# Recognizing a Helical Face with Aromatic and Charged Side Chains: An Antibody Case Study

The surface covered by this antibody is mostly helical. Greasy side chains (Trp29, Trp33, Leu61, Met63, Leu74 and Ile75) lie among basic ones (Lys67 and Lys70) and acidic ones (Glu60 and Glu64), with His66 and His71 between them. A neighboring loop adds Lys35, Arg37 and Phe38. The target is a DUF721 domain-containing protein from unclassified bacteria. All structures and binding outcomes here are computed, not measured, and would need experiments to confirm them.

Target sequence: MDKLSDFLNSSLNNKGLSGATGGAVVCFWADEWGKGRFKPISYFRGVLKVSVDSASAAQELQMESHKLIKHLNLIAAQNNGPKVREIRIVNIE

The binder is an antibody Fv, a heavy-chain and a light-chain variable domain that meet the target mainly through their CDR loops. Residues are numbered sequentially along each chain.

Starting design: VH: EVKLLESGPGLVQPSQTLSLTCTVSGFSLTSYIVSWVRQPPGKGLEWIAAIYIAGPTEYNSALKSRLSINRDTSKSQVFLKMNSLQTEDTAIYFCTRDGLPDSFDYWGPGTMVTVSS VL: DIQMTQSPPSLSASLGDKVTITCQASQDINAYLAWYQQKPGKAPRQLIRYASQLELGTPSRFSGSGSGRDFSFSISNVASEDIASYYCLQSKWSDTFGAGTKLEIK

In the starting model, heavy-chain CDR-H2 lay along the helices: Tyr52 covered target His71 and Leu74, Ile53 and Ala54 reached the tryptophans, and Glu58 formed a salt bridge with Lys70. In CDR-H3, Asp98 paired with target Lys67. On the light-chain side, Tyr32 and Tyr50 covered Met63, while Asp95 also paired with Lys67. Each variant below is compared with the reference, meaning the best design up to that point.

## Heavy-chain Tyr52→Val

Replacing heavy-chain Tyr52 in CDR-H2 with valine gave a variant predicted to bind far more weakly, so the reference was unchanged. Tyr52 had rested on target His71 and Leu74. The model did not settle on a reliable placement for Val52, so its new contacts are unknown. A likely reason is that valine, smaller and without an aromatic ring, could not cover the same surface.

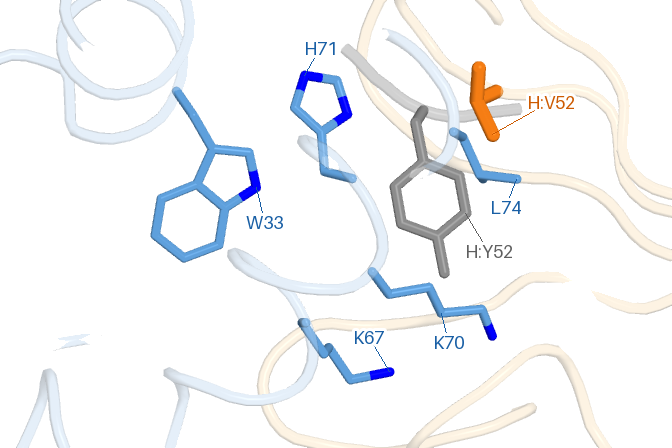
Heavy-chain Tyr52→Val near target Trp33, Lys67, Lys70, His71 and Leu74, with the old side chain in gray, the new one in orange and the target's residues in blue. Dashes in these pictures mark polar contacts in a single prediction; a bond that most other predictions lack is treated as absent in the text.

## Heavy-chain Glu58→Tyr + light-chain Lys92→Trp

Heavy-chain Glu58→Tyr in CDR-H2, joined by light-chain Lys92→Trp in CDR-L3, was predicted to diminish binding severely. The starting design remained the reference. Glu58 had packed against target Lys70 and formed a salt bridge with it, whereas light-chain Lys92 made only slight contact with His66 and Lys70. The variant's pose was too uncertain to show what replaced these contacts. Tyrosine carries no negative charge to answer Lys70, which may explain part of the loss, but the two substitutions were not separated.

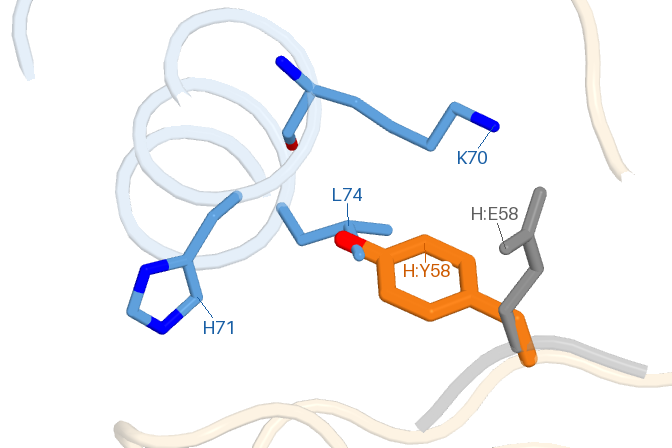
Heavy-chain Glu58→Tyr, with the variant laid onto the earlier design's pose, near target Lys70, His71 and Leu74.

## Heavy-chain Tyr52→Gly + light-chain Gln53→Arg

With heavy-chain Tyr52→Gly and light-chain Gln53→Arg together, the variant was predicted to bind far more weakly, and it was not adopted. Glycine removed the whole side chain that had covered target His71 and Leu74. Light-chain Gln53, in CDR-L2, had only grazed Gln59 and Met63. No dependable pose emerged for either new residue. The missing aromatic surface at position 52 is a plausible cause, although the arginine's share is unknown.

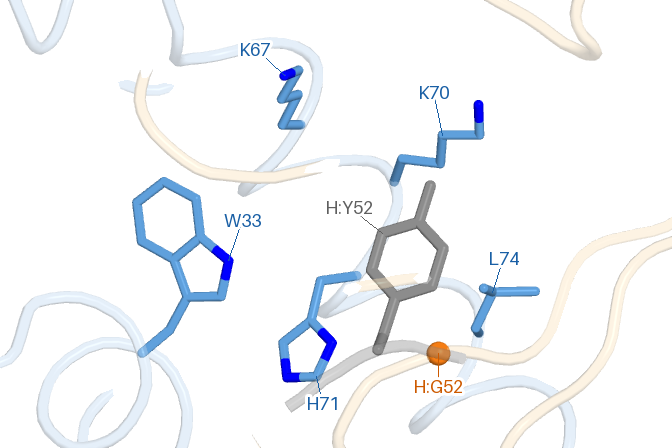
Heavy-chain Tyr52→Gly near target Trp33, Lys67, Lys70, His71 and Leu74.

## Heavy-chain Glu58→Tyr + heavy-chain Asp98→Asn

This pair of heavy-chain substitutions, Glu58→Tyr in CDR-H2 and Asp98→Asn in CDR-H3, was also predicted to weaken binding greatly; the reference stood. In the reference, Glu58 paired with target Lys70 and Asp98 with Lys67. Both replacements are neutral, so the variant gave up two negative charges facing a basic part of the target. That probably contributed, though the variant's own contacts could not be modelled with confidence and neither change was tested alone here.

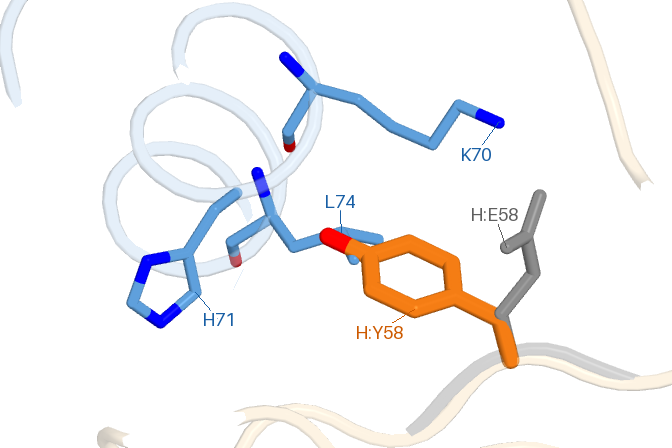
Heavy-chain Glu58→Tyr, with the variant laid onto the earlier design's pose, near target Lys70, His71 and Leu74.

## Heavy-chain Ser31→Tyr + heavy-chain Tyr52→Trp + heavy-chain Pro56→Tyr

Three larger aromatic residues entered the heavy chain at once: Ser31→Tyr in CDR-H1, with Tyr52→Trp and Pro56→Tyr in CDR-H2. The variant was predicted to bind more weakly, and the reference was kept. Yet several contacts grew. Tyr31 packed against target Lys35 and gained a backbone hydrogen bond to it, where Ser31 had made only slight contact. Trp52 kept His71 and Leu74 and added Trp33, Lys67 and Lys70. Tyr56 held the same three neighbors as Pro56: Leu74, Ile75 and Gln78. Light-chain Tyr32 also gained a hydrogen bond to Ser65, while heavy-chain Ala54 lost its backbone bond to His71. The contacts do not account clearly for the weaker prediction, and more contact evidently did not guarantee a better result.

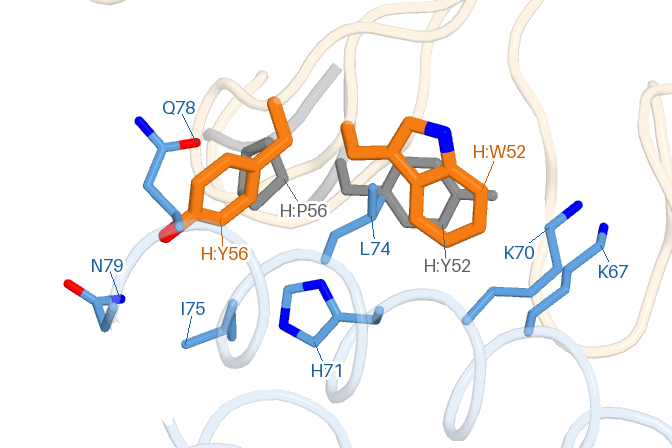
Heavy-chain Tyr52→Trp and Pro56→Tyr near target Lys67, Lys70, His71, Leu74, Ile75, Gln78 and Asn79.

## Heavy-chain Ala54→Trp + light-chain Arg49→Phe

Heavy-chain Ala54→Trp in CDR-H2 and light-chain Arg49→Phe in the framework were together predicted to diminish binding, leaving the reference as it was. The small Ala54 had sat against target Trp29 and Ile75, with a backbone hydrogen bond to His71. Arg49 had only brushed Met63. The model gave no trustworthy position for either replacement. Tryptophan's much greater bulk may not have suited the space filled by alanine, but the phenylalanine could also have mattered.

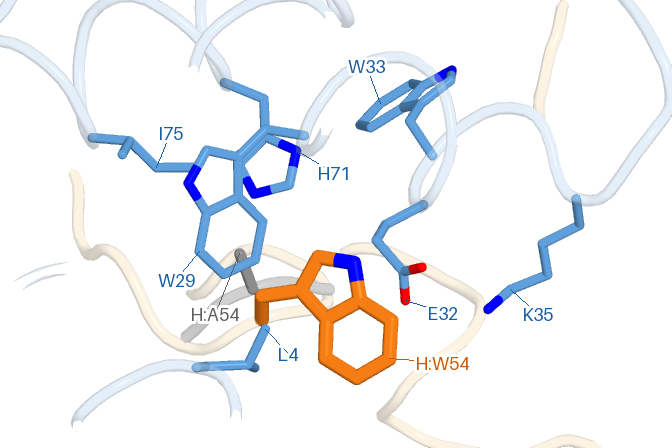
Heavy-chain Ala54→Trp near target Leu4, Trp29, Glu32, Trp33, Lys35, His71 and Ile75.

## Heavy-chain Tyr52→Asn + heavy-chain Glu58→Asp + light-chain Gln53→Glu

Combining heavy-chain Tyr52→Asn and Glu58→Asp with light-chain Gln53→Glu was predicted to weaken binding by a wide margin, so nothing was carried forward. The substitutions touched the Tyr52 contacts with target His71 and Leu74, the Glu58 salt bridge with Lys70, and the slight contact of Gln53 with Gln59 and Met63. Their replacements had no confident placement. Aspartate kept the negative charge at position 58, so charge loss there cannot be the explanation; loss of the aromatic ring at position 52 is a more likely contributor.

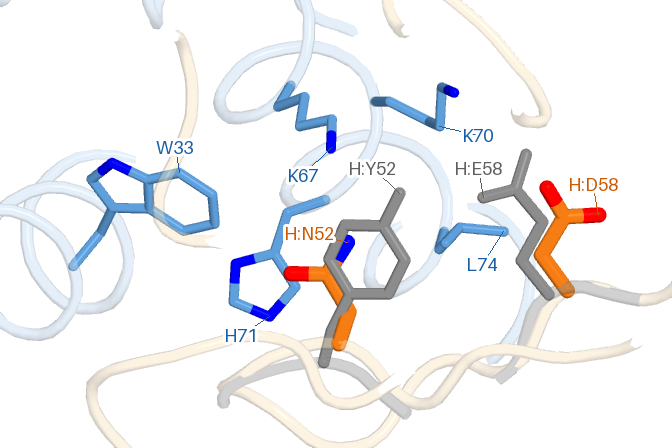
Heavy-chain Tyr52→Asn and Glu58→Asp, with the variant laid onto the earlier design's pose, near target Trp33, Lys67, Lys70, His71 and Leu74.

## Light-chain Tyr50→Ser

On its own, light-chain Tyr50→Ser in CDR-L2 was predicted to diminish binding, and the reference did not change. Tyr50 had packed its ring against target Met63. Where Ser50 would sit was unclear in the model. Since this was the only substitution, the predicted loss can be assigned to it. Serine is small and polar, and so probably a poor cover for the greasy methionine.

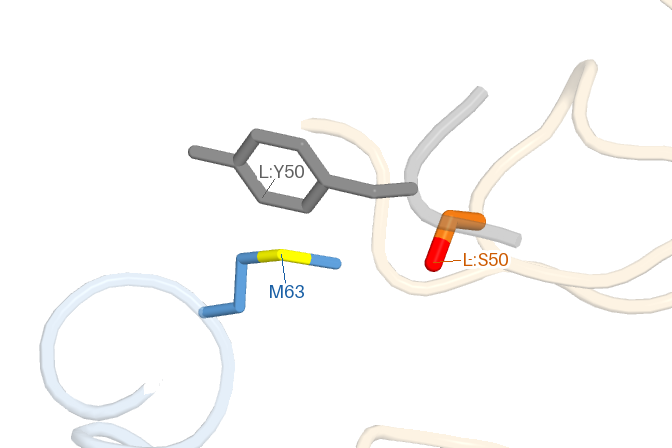
Light-chain Tyr50→Ser near target Met63.

## Heavy-chain Ile33→Met + heavy-chain Tyr52→Asp

The variant carrying heavy-chain Ile33→Met in CDR-H1 and Tyr52→Asp in CDR-H2 was predicted to bind much more weakly. The starting design was retained. Ile33 had packed on target Trp33, and Tyr52 on His71 and Leu74; the new contacts could not be resolved. Methionine is still hydrophobic, whereas aspartate replaces an aromatic ring with a small charged group. The change at position 52 may therefore have cost more, but the pair does not prove it.

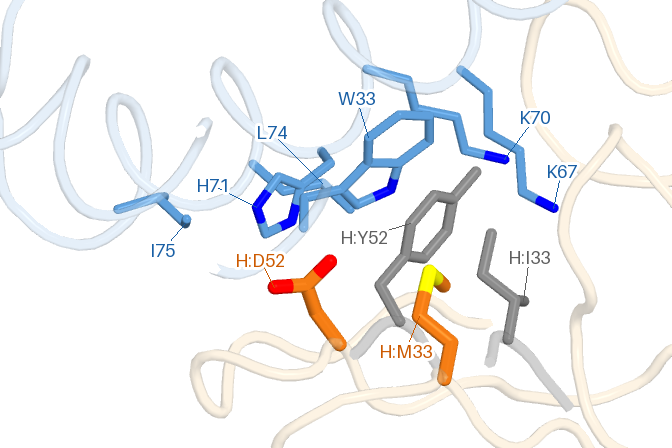
Heavy-chain Ile33→Met and Tyr52→Asp near target Trp33, Lys67, Lys70, His71, Leu74 and Ile75.

## Heavy-chain Leu100→Phe

A single substitution in CDR-H3, heavy-chain Leu100→Phe, was predicted to boost binding greatly, and this variant became the new reference. Leu100 had made no steady contact with the target. Phe100 packed against Trp33, Gly34, Arg37, Phe38, Glu60, Leu61 and Glu64. Nearby, heavy-chain Ser103 gained a hydrogen bond to Lys67, and light-chain Arg49 a salt bridge with Glu64. Heavy-chain Pro101 moved from Met63 and Glu64 to Arg37, while Ile33 lost its packing on Trp33. The likeliest reason for the gain is that an aromatic ring suited this largely greasy pocket.

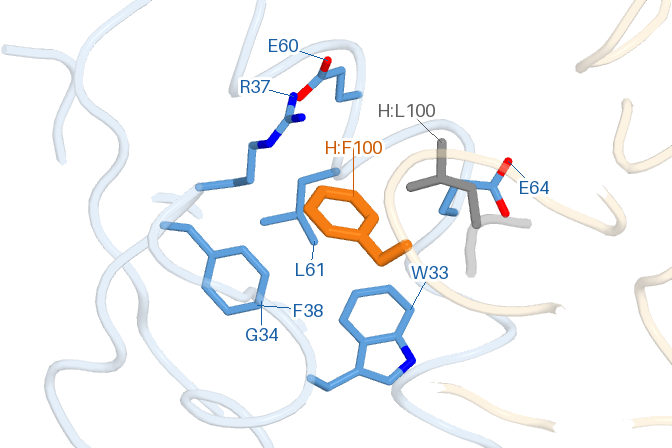
Heavy-chain Leu100→Phe, with the old binder laid onto the new pose, near target Trp33, Gly34, Arg37, Phe38, Glu60, Leu61 and Glu64.

## Light-chain Tyr32→Ile

Light-chain Tyr32→Ile in CDR-L1 was predicted to weaken binding, so the Phe100 design stayed the reference. Tyr32 had packed on target His66; Ile32 packed on Met63 instead. Around it, light-chain Arg49 lost both its salt bridge with Glu64 and its packing on Met63, and Gln53 also left Met63. Light-chain Tyr50 partly compensated with a hydrogen bond to, and packing on, Glu64. Isoleucine has no aromatic ring to set against His66, which probably explains part of the loss.

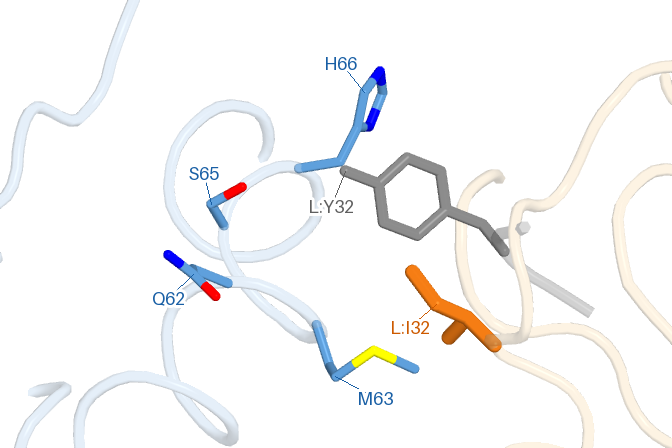
Light-chain Tyr32→Ile near target Gln62, Met63, Ser65 and His66.

## Heavy-chain Ser103→Pro + light-chain Tyr32→Trp

Heavy-chain Ser103→Pro in CDR-H3 and light-chain Tyr32→Trp in CDR-L1 were together predicted to boost binding, and both were carried into the new reference. Ser103 had hydrogen-bonded to target Glu64 and Lys67; Pro103 gave up those bonds and packed on Glu64. Trp32 kept the packing on His66 and added hydrogen bonds to His66 and to the backbone of Met63. Light-chain Asp95 also gained a salt bridge with Lys67. Tryptophan offers both a broad ring and a polar N–H group, a plausible source of the gain, but no variant separated it from the proline.

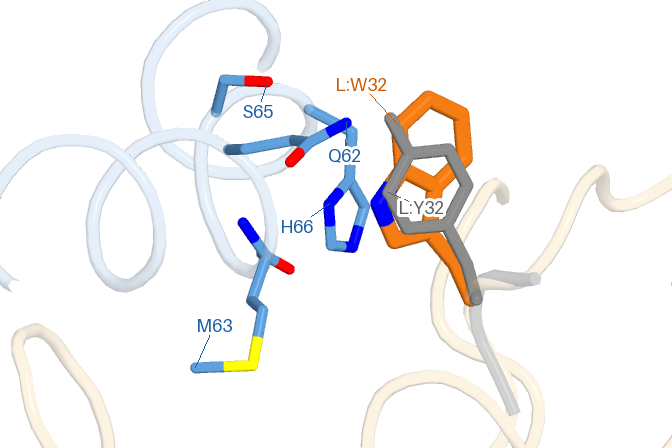
Light-chain Tyr32→Trp near target Gln62, Met63, Ser65 and His66.

## Heavy-chain Tyr32→His + heavy-chain Tyr52→Glu + light-chain Ser91→Ala

This triple variant, with heavy-chain Tyr32→His and Tyr52→Glu and light-chain Ser91→Ala, was predicted to bind far more weakly and was set aside. In the reference, heavy-chain Tyr32 in CDR-H1 packed on target Lys35, and Tyr52 on His71 and Leu74. Light-chain Ser91 in CDR-L3 hydrogen-bonded to His66 through both backbone and side chain. The replacements had no dependable pose. Glutamate's lack of an aromatic ring at position 52 probably contributed, but the three effects cannot be divided.

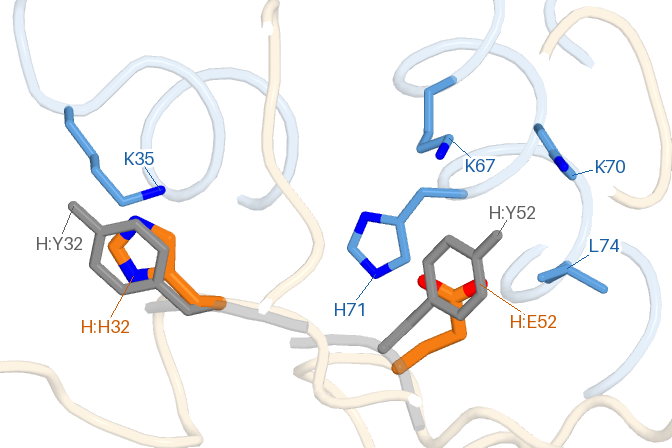
Heavy-chain Tyr32→His and Tyr52→Glu, with the variant laid onto the earlier design's pose, near target Lys35, Lys67, Lys70, His71 and Leu74.

## Heavy-chain Ile53→Leu + heavy-chain Phe104→Trp + light-chain Trp93→Tyr

Heavy-chain Ile53→Leu in CDR-H2, heavy-chain Phe104→Trp in CDR-H3 and light-chain Trp93→Tyr in CDR-L3 together gave a variant predicted to bind more tightly, which became the reference. The contacts changed little. Leu53 still packed on target Trp29, Trp33 and His71 but left Glu32. Trp104, like Phe104, made only marginal contact with Lys67, and Tyr93 kept the backbone hydrogen bond to Lys70. Light-chain Ser91 even lost its backbone bond to His66. These contacts do not explain the improvement, and none of the three substitutions can claim it alone.

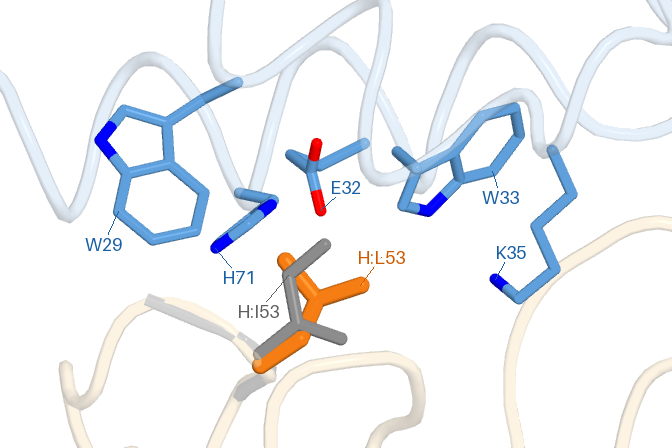
Heavy-chain Ile53→Leu near target Trp29, Glu32, Trp33, Lys35 and His71.

## Light-chain Ser91→Gln

Light-chain Ser91→Gln in CDR-L3 was predicted to diminish binding, and the reference remained in place. Ser91 had used its side chain to hydrogen-bond to target His66. Gln91 packed on His66 and bonded to it through its backbone. Meanwhile, light-chain Trp32 lost its hydrogen bonds to His66 and the Met63 backbone, gaining only packing on Met63. The larger glutamine may have crowded Trp32 out of its favorable arrangement.

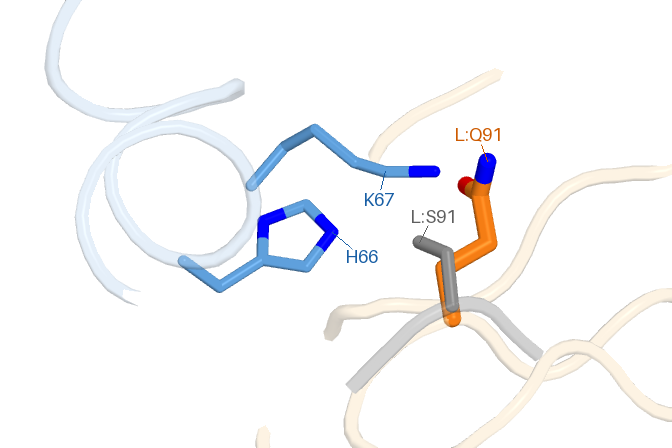
Light-chain Ser91→Gln near target His66 and Lys67.

## Heavy-chain Ile33→Lys

Heavy-chain Ile33→Lys in CDR-H1 was predicted to weaken binding, so the substitution was dropped. In the reference, Ile33 packed on target Lys67. Lys33 instead came close to Lys70, placing two positive charges near each other. Light-chain Asp95 also lost its salt bridge with Lys67, and light-chain Trp32 its hydrogen bond to the Met63 backbone; heavy-chain Leu53 gained packing on Glu32. Repulsion between like charges is a reasonable explanation for the predicted loss.

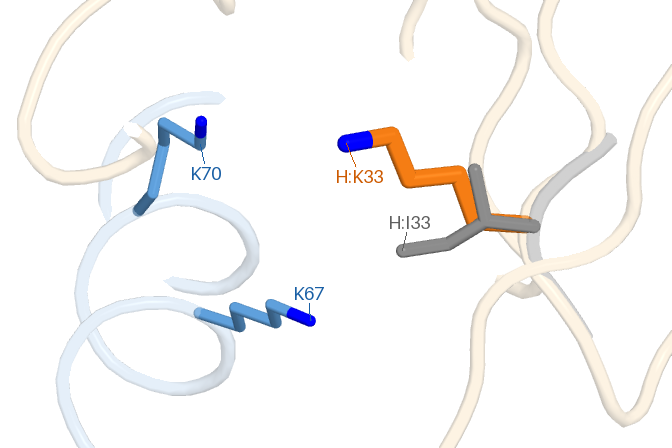
Heavy-chain Ile33→Lys near target Lys67 and Lys70.

## Heavy-chain Ala54→Leu + heavy-chain Phe100→His + light-chain Trp32→Tyr

Heavy-chain Ala54→Leu and Phe100→His, combined with light-chain Trp32→Tyr, were predicted to diminish binding severely, and the reference was retained. His100 kept target Trp33 and Glu64 but lost Gly34, Arg37, Phe38, Glu60, Leu61 and the backbone hydrogen bond to Lys35. Light-chain Tyr32 still packed on His66 without Trp32's hydrogen bonds. Leu54 kept its backbone bond to His71 and exchanged Ile75 for Glu32. New contacts included a salt bridge between light-chain Arg49 and Glu60. Histidine's smaller, more polar ring probably filled the greasy pocket less well, though the other two changes may have added to the loss.

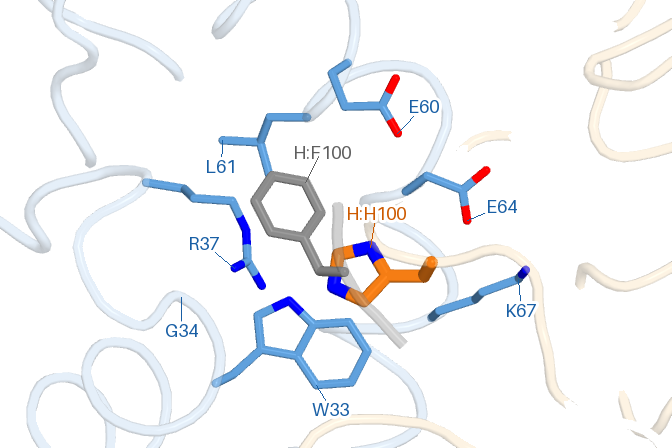
Heavy-chain Phe100→His near target Trp33, Gly34, Arg37, Glu60, Leu61, Glu64 and Lys67.

## The best design

The best design was the one that gained heavy-chain Ile53→Leu, Phe104→Trp and light-chain Trp93→Tyr on top of heavy-chain Leu100→Phe, Ser103→Pro and light-chain Tyr32→Trp. It was predicted to bind far more tightly than the starting design, with a confidently modelled interface.

Final design: VH: EVKLLESGPGLVQPSQTLSLTCTVSGFSLTSYIVSWVRQPPGKGLEWIAAIYLAGPTEYNSALKSRLSINRDTSKSQVFLKMNSLQTEDTAIYFCTRDGFPDPWDYWGPGTMVTVSS VL: DIQMTQSPPSLSASLGDKVTITCQASQDINAWLAWYQQKPGKAPRQLIRYASQLELGTPSRFSGSGSGRDFSFSISNVASEDIASYYCLQSKYSDTFGAGTKLEIK

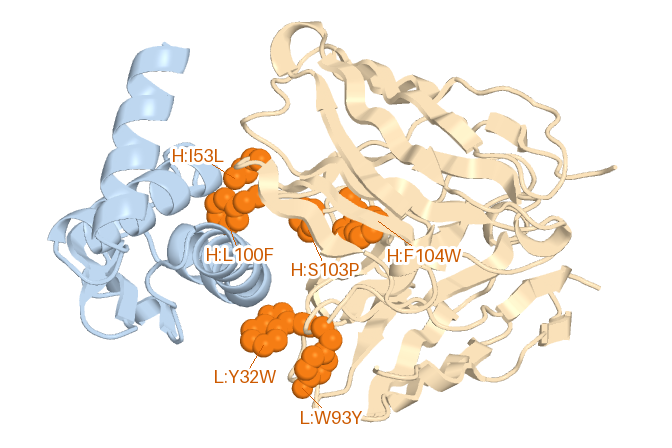
The whole final complex, with the target in pale blue, the binder in pale orange and the side chains that differ from the start shown as orange spheres.

## What this target wants from a binder

The predictions most clearly favor a phenylalanine at heavy-chain position 100, where it fills the pocket around target Trp33, Phe38 and Leu61. Leucine missed this pocket, and histidine covered less of it in a combined variant. Heavy-chain position 52 favors tyrosine against His71 and Leu74. Valine alone was predicted to be much worse, and the glycine, asparagine, aspartate and glutamate variants also fared badly, though each carried other changes. Tryptophan is less settled, having been tried only alongside two other substitutions.

The basic patch favors negative charge: heavy-chain Glu58 faces Lys70, while heavy-chain Asp98 and light-chain Asp95 face Lys67. The evidence for keeping Glu58 and Asp98 comes only from combined variants. Heavy-chain position 33 should avoid lysine, and a hydrophobic isoleucine is the safer choice there. Small Ala54 is also a cautious choice, since its larger replacements appeared only in weaker combinations.

On the light-chain side, an aromatic residue at position 32 suits His66. Tryptophan looks promising, but its gain was shared with heavy-chain Ser103→Pro. Tyr50 is favored over serine for covering Met63, and compact Ser91 over glutamine beside His66. The predictions therefore favor aromatic rings over the greasy surface and acids opposite the lysines, while warning against added positive charge near Lys70 and against assuming that bulk or extra contacts will help.